Biochemist: What is the target, and where does the binder sit?

Structural biologist: It is a hemerythrin domain-containing protein from Alteromonadaceae. The site is mostly helical, with charged side chains surrounding a nonpolar patch. The binder has 63 residues, forming two helices joined by a loop. All the structures and binding effects here are computed, not measured.

Biochemist: The target sequence is MKIFEAIRQDHEKQRLLLKILAETSGDTAARREYYQDLKAQIKGHAVAEERHFYAKLIDKEAAPDLPRHAIAEHHEIDEILEKLDETEMSSPVWLRYLKNLQEKVEHHLAEEEQEFFQVAGRLLNEFEKESLADEYREEMAQELVAN

The starting binder is MEAKVRRALAVYQWLERMLERMKEKGDKDEKVKKHLEEEAAKFYRLYKRYKRELEEEQRRRRQ

The predicted pose of the binder on its target:
């Protein structure tokens, strides 16, 4: 398994959870459970990317603006999650914030898959891609247990 | 092509685990269950298609 494959698999899980949640109505057991799953996925993914994947690219001292931009987008996503946490799930405002989250997350994931991976793919050798996948997946597993 | 096959299978299996979790918890939200079943079927079909395409690629490369 290589780093971009590992990240793409988790990206798809985020897209699916957002799609499912956007079609829920009111404060249901399904909405509560899948929103917790979504938060764990988003937060664990961001930590695993920043600690291993982005840190490696920063160490290479090439295209340092890409990791910085991606980290800023992680912060913007966290801000939307905070608004969701402060909003009653029965409120129509909750769904409005969730759809805003979906738009922001899907934009962020597409940028990584289309632009960031292309640049990173030229900077990483095959051993590094496999080593980062192992580090990323281990961190992701730890973060999912902790959340 | 190999990564696409693995991704489609991994996502399918993750969706099936979510459906199993719904059953274990007694969650009776039929709308969400139907949506999960539709997505799982979609990714299973993608997996089958990508696997077939991969096998065709491998056959051509052995010639």
């Amino acid at each position: 398994m290589k780093i971009f494959e590992a990240i793409r698999q988790d990206h798809e899980k985020q897209r699916l959870l957002l799609k499912i949640l956007a079609e829920t109505s009111g404060d249901t057991a399904a909405r509560r459970e899948y929103y917790q799953d979504l938060k764990a996925q988003i937060k664990g993914h961001a930590v695993a990317e920043e600690r291993h994947f982005y840190a490696k690219l920063i160490d290479k001292e090439a295209a340092p603006d890409l990791p910085r931009h991606a980290i800023a987008e992680h912060h913007e996503i966290d801000e939307i999650l905070e608004k969701l946490d402060e909003t009653e799930m029965s409120s129509p405002v909750w769904l409005r914030y969730l759809k805003n989250l979906q738009e922001k997350v899907e934009h962020h994931l597409a940028e990584e898959e289309q632009e960031f991976f292309q640049v990173a793919g030229r900077l990483l050798n095959e051993f590094e891609k496999e080593s980062l996948a192992d580090e990323y997946r281990e961190e992701m597993a730890q973060e999912l247990v902790a959340n | 092509m190999e990564a696409k096959v693995r991704r489609a299978l991994a996502v399918y299996q993750w969706l099936e685990r979510m459906l199993e979790r719904m059953k274990e918890k007694g969650d009776k939200d039929e709308k969400v269950k139907k949506h999960l079943e539709e997505e799982a079927a979609k990714f299973y079909r993608l997996y089958k298609r990508y696997k077939r395409e991969l096998e065709e690629e491998q056959r051509r490369r052995r010639q």

Is L15W, in the binder's first helix, deleterious to binding?

Structural biologist: Yes, it is predicted to be severely deleterious. Leu15 rests against the target's Leu16, a natural nonpolar pairing. With tryptophan there, the binder cannot be placed with confidence, so I can't describe new contacts. The large ring probably doesn't fit. The starting design remains the current lead.

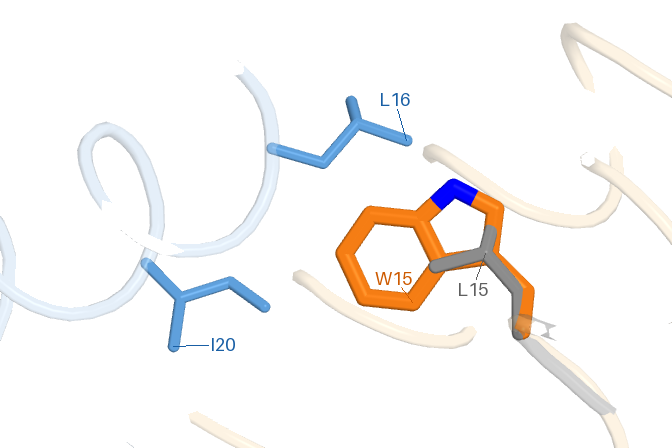
L15W near the target's Leu16 and Ile20, with the old side chain gray, the new one orange and target residues blue. Each close-up shows one of several predicted models, with close polar atoms joined by dashes; only those that persist from model to model count as bonds in the text.

Biochemist: How would you classify F43L, in the second helix: enhancing, neutral or detrimental?

Structural biologist: Enhancing, by prediction. Phe43 lies against the target's Glu12 and Leu16, whereas the smaller leucine only grazes Leu16. The binder's Arg21 also loses its close fit against the target's Glu33. These losses don't explain the gain, but this mutant becomes the current lead.

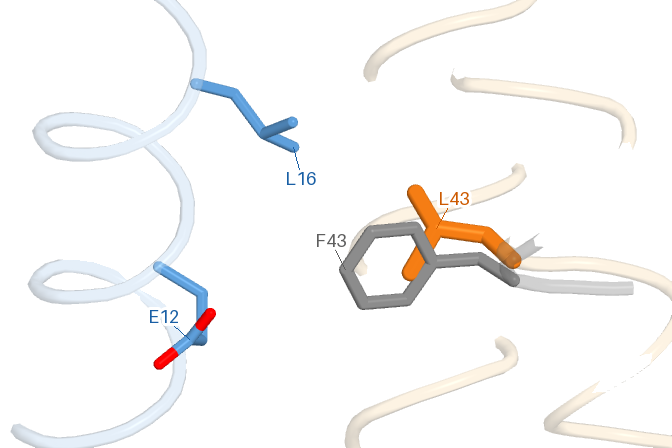
F43L beside the target's Glu12 and Leu16.

Biochemist: After K25H, does the binder hold the target more or less avidly?

Structural biologist: Less avidly, the model suggests. Lys25, late in the first helix, lies along the target's Glu33 and forms a salt bridge with it. Histidine, shorter and mostly uncharged, hardly reaches that glutamate, and the binder's Asp29 loses contact with the target's Ala30. Length and positive charge probably both help, and Lys25 stays.

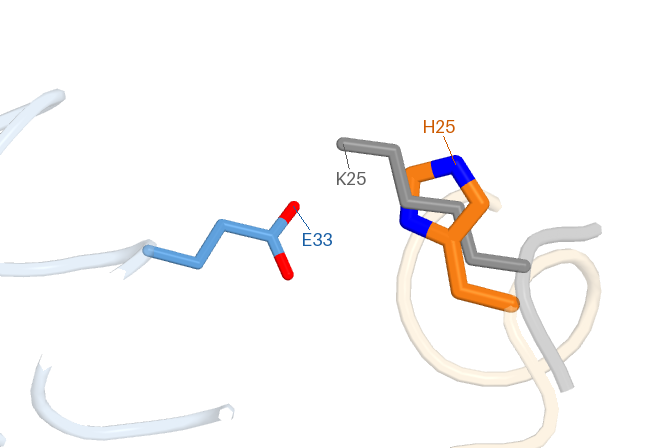
K25H with the target's Glu33.

Biochemist: Does E39Q, in the second helix, harm binding?

Structural biologist: Yes, it is predicted to. Glu39 touches the target's Leu16 and Lys19, forming a salt bridge with the lysine. Glutamine is similar in shape but uncharged, and here it keeps only Leu16. Losing touch with Lys19 altogether may be the cost. The current lead keeps Glu39.

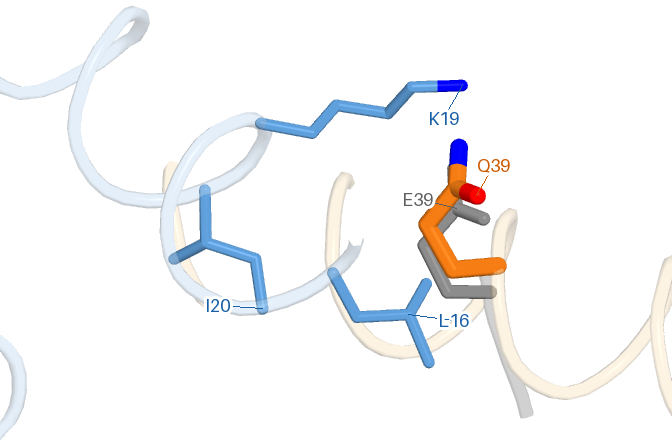
E39Q among the target's Leu16, Lys19 and Ile20.

Biochemist: Is R6Q enhancing, neutral or detrimental?

Structural biologist: Neutral, as computed. In the current lead, Arg6, early in the first helix, only brushes the target's Glu5 and Gln9. Glutamine keeps the faint touch on Gln9. There seems to be little to lose, and the mutation isn't adopted.

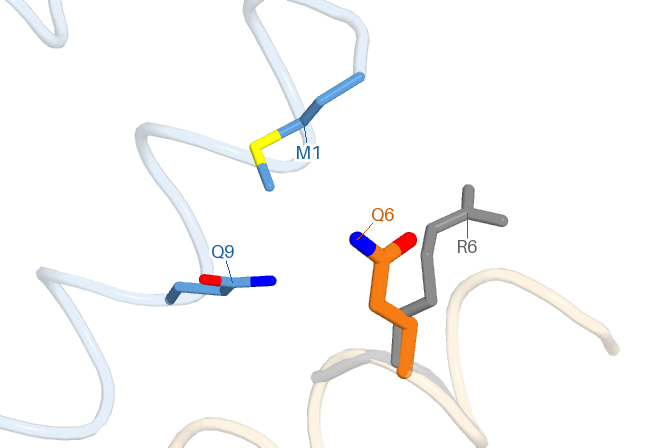
R6Q near the target's Met1 and Gln9.

Biochemist: With H35V, is binding tighter or looser?

Structural biologist: Tighter, in the prediction. Histidine and valine at this second-helix position both meet the target's Ile20 and Glu23, but a nonpolar side chain may suit the isoleucine better. The binder's Lys31 also settles against Glu23 in a salt bridge, while its Met18 and Leu36 lose the target's Leu17 and Tyr34, respectively. This mutant, carrying F43L and H35V, is now the current lead.

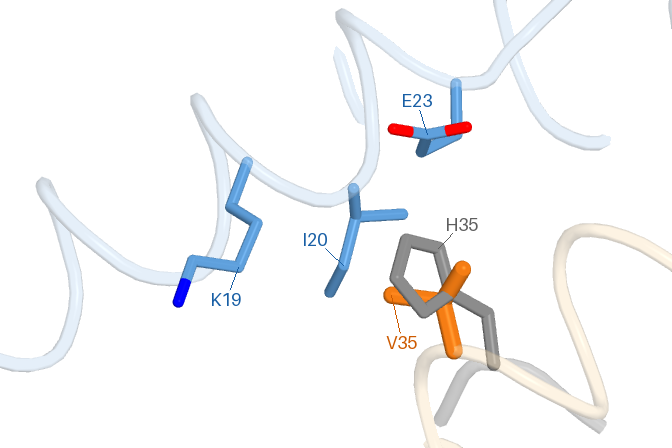
H35V with the target's Lys19, Ile20 and Glu23.

Biochemist: Is K31R, in the same helix, deleterious?

Structural biologist: No, it is predicted to be neutral. Arginine preserves Lys31's salt bridge with the target's Glu23, and trades side-by-side contact for a hydrogen bond to that residue's backbone. Either positive side chain seems to serve. Lys31 stays.

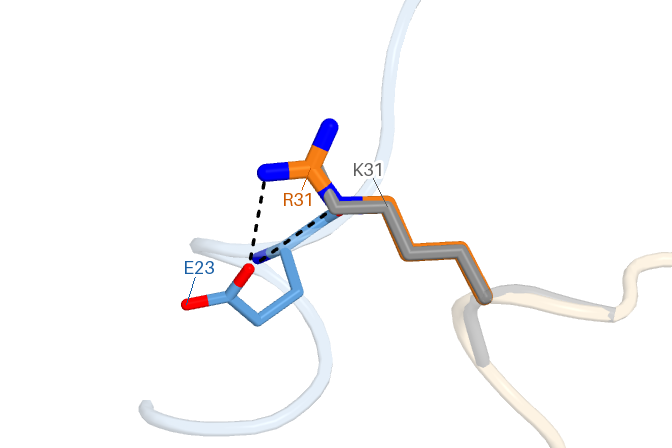
K31R beside the target's Glu23.

Biochemist: How would you classify the reversion L43F?

Structural biologist: Neutral, in the model. Phenylalanine regains the target's Glu12 and fuller contact with Leu16, and the binder's Val32 picks up the target's Ile20. The binder's Lys31 loses its contact and salt bridge with Glu23, while its Lys42 is no longer near the target's like-charged Lys19. These shifts may cancel, so leucine's earlier advantage appears to depend on context. Leu43 stays.

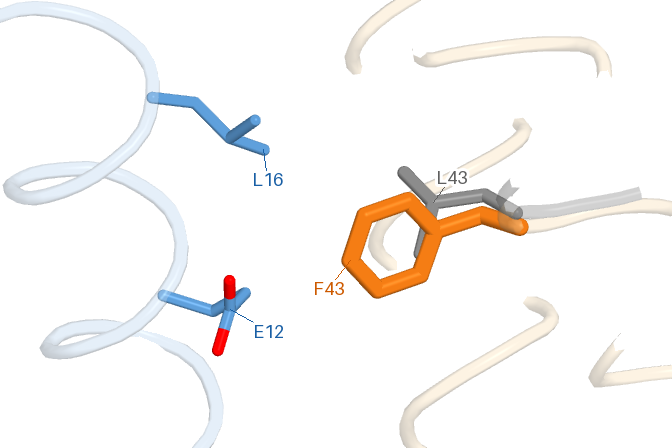
L43F with the target's Glu12 and Leu16.

Biochemist: After V35L, does the binder bind more or less avidly?

Structural biologist: Apparently neither; predicted binding is about the same. Leucine meets the target's Ile20 and Glu23 as valine does, and the binder's Leu36 recovers the target's Tyr34. That fits a preference for an aliphatic side chain, with some latitude in size. The current lead keeps Val35.

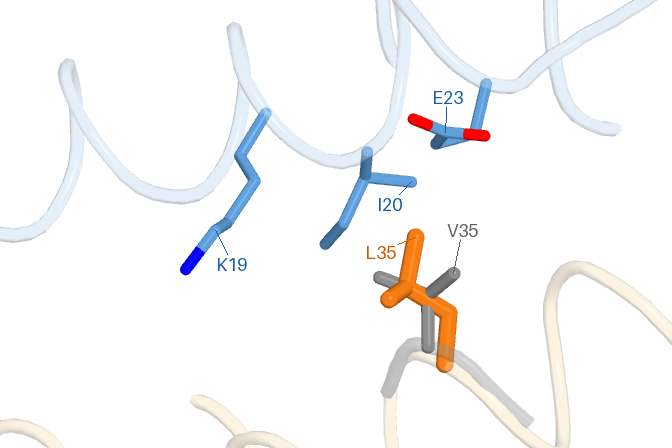
V35L near the target's Lys19, Ile20 and Glu23.

Biochemist: Is D27I, in the binder's loop, harmful to binding?

Structural biologist: No, it is predicted to be advantageous. Asp27 only skims the target's Ala29 and Ala30, whereas isoleucine nestles against both and against Glu33. The binder's Met18 regains the target's Leu17 and adds a backbone hydrogen bond to Tyr34, which the binder's Leu36 also contacts. Covering the alanines with a nonpolar group probably helps, as may removing a negative charge near Glu33. D27I joins F43L and H35V in the current lead.

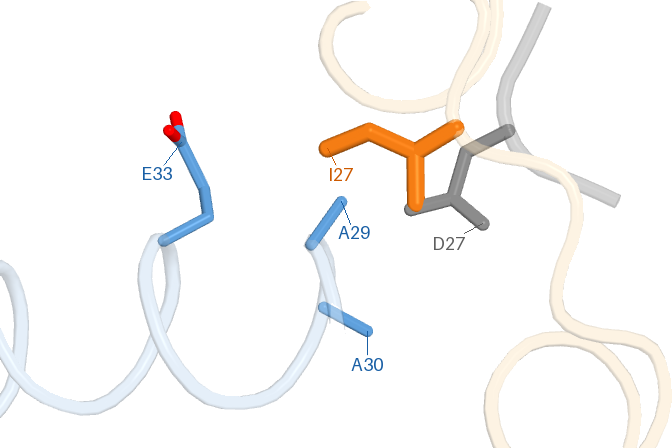
D27I with the target's Ala29, Ala30 and Glu33.

Biochemist: Would you call A3Q enhancing, neutral or detrimental?

Structural biologist: Neutral, by calculation. At the start of the first helix, alanine and glutamine both touch the target's Glu5. The salt bridge that Glu5 makes with the binder's Arg6 in the current lead passes to Arg7, which looks like an even exchange. Ala3 stays.

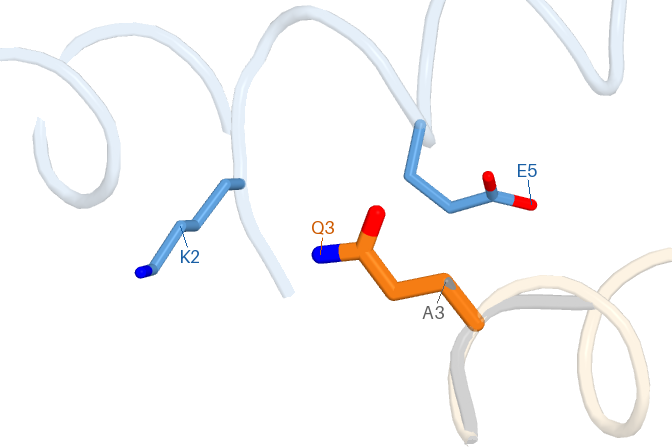
A3Q near the target's Lys2 and Glu5.

Biochemist: Does E39W make binding stronger or weaker?

Structural biologist: Neither, the prediction suggests. Tryptophan gives up the salt bridge but still lies against the target's Leu16 and Lys19, and the binder's Lys42 is no longer close to Lys19. Retained contact and reduced repulsion may make up for the missing charge. Glu39 is kept.

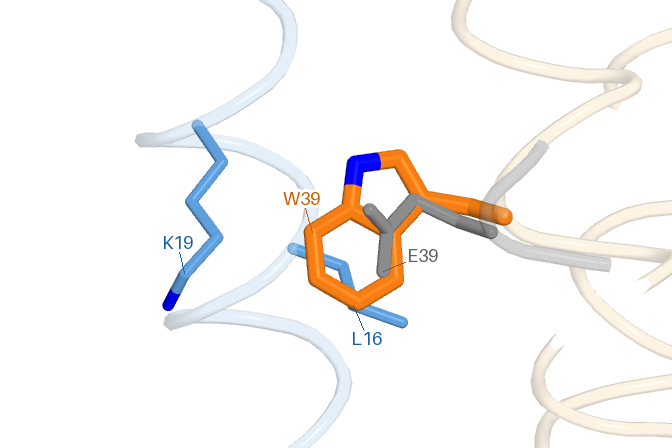
E39W against the target's Leu16 and Lys19.

Biochemist: Now that the current lead has Ile27, is K31R deleterious?

Structural biologist: No, it is again computed to be neutral. Arginine retains the salt bridge with the target's Glu23 and replaces lysine's snug contact with a hydrogen bond to the glutamate's backbone. Lys31 remains.

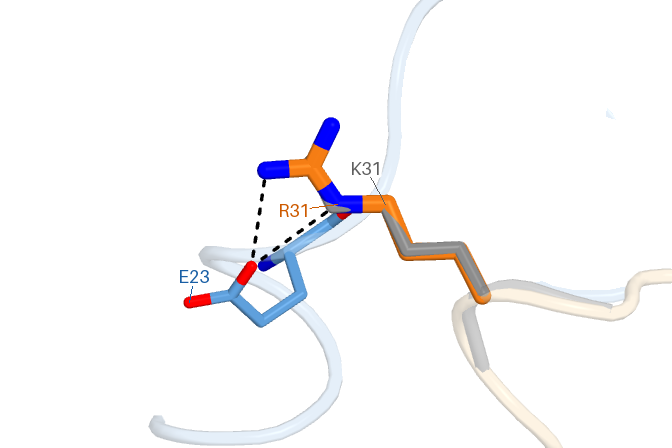
K31R and the target's Glu23.

Biochemist: How does R7L, in the first helix, classify?

Structural biologist: As neutral, in the model. Arg7 lies against the target's Arg8 and Gln9, bringing two positive charges together. Leucine keeps both neighbors and removes that pairing, so the repulsion seems mild, perhaps because water screens it. The mutation isn't carried forward.

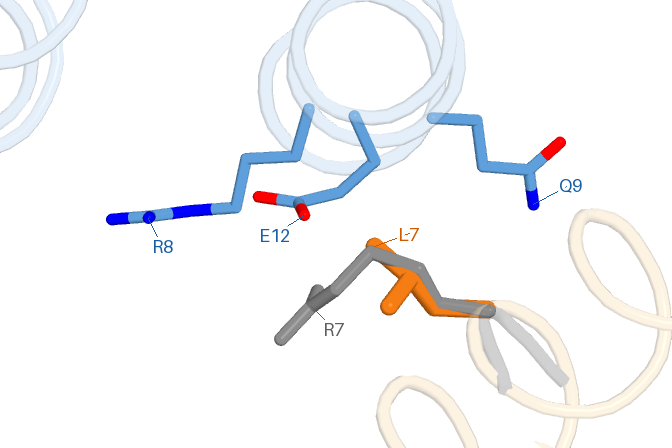
R7L near the target's Arg8, Gln9 and Glu12.

Biochemist: And with R7K, is binding more or less avid?

Structural biologist: Predicted binding looks unchanged. Lysine keeps the target's Gln9 but loses both the contact and the charge repulsion with Arg8. This position appears tolerant of charged and nonpolar side chains alike, and Arg7 stays.

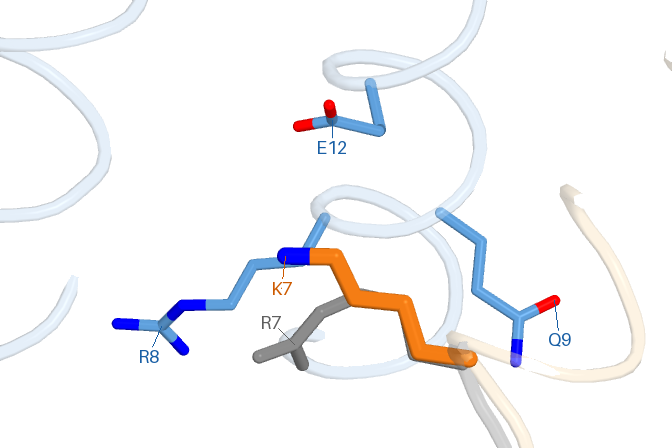
R7K near the target's Arg8, Gln9 and Glu12.

Biochemist: Is E39Q deleterious in the current lead, with Val35 and Ile27 present?

Structural biologist: No, here it is predicted to be neutral. The salt bridge goes, but this time glutamine holds on to the target's Lys19 as well as Leu16, and the binder's Lys42 is no longer near Lys19. Taken with tryptophan, this suggests that staying in contact with Lys19 matters more than the charge itself. Glu39 stays.

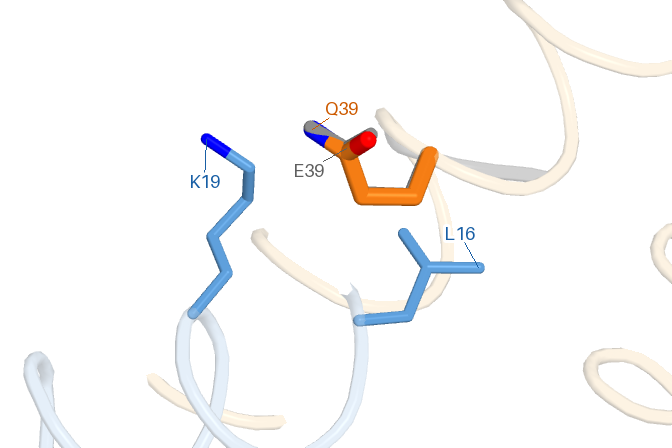
E39Q beside the target's Leu16 and Lys19.

Biochemist: Which design is best overall?

Structural biologist: The one carrying D27I, H35V and F43L. It is predicted to bind far better than the starting design, with a confidently modelled interface.

Its sequence is MEAKVRRALAVYQWLERMLERMKEKGIKDEKVKKVLEEEAAKLYRLYKRYKRELEEEQRRRRQ

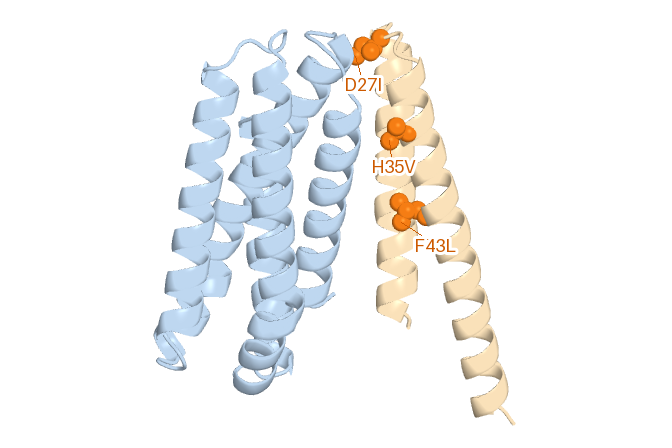
The final complex, with the target pale blue, the binder pale orange and side chains that differ from the start as orange spheres.

Biochemist: So what does this target want from a binder?

Structural biologist: The predictions favor nonpolar cover for the target's Leu16, Leu17, Ile20 and Tyr34. The binder supplies it through Trp14, Leu15, Met18, Val32 and Leu36, though of these only Leu15 is probed by mutation. They also favor valine or leucine at binder position 35, against the target's Ile20, and isoleucine at 27, over the target's Ala29 and Ala30.

Around that patch, they favor the binder's Lys25 paired with the target's Glu33, and accept lysine or arginine at 31, facing Glu23. The binder's Arg21 adds modelled salt bridges with Glu33 and Asp37, but is untested. Binder position 39 seems to need a side chain that reaches both Leu16 and Lys19 on the target, with glutamate the safest choice. Positions 3, 6 and 7 tolerate the changes tried, and leucine's advantage at 43 depends on context.

In the binder, the predictions argue against histidine at 25 or 35, aspartate at 27 and, most strongly, the bulk of tryptophan at 15.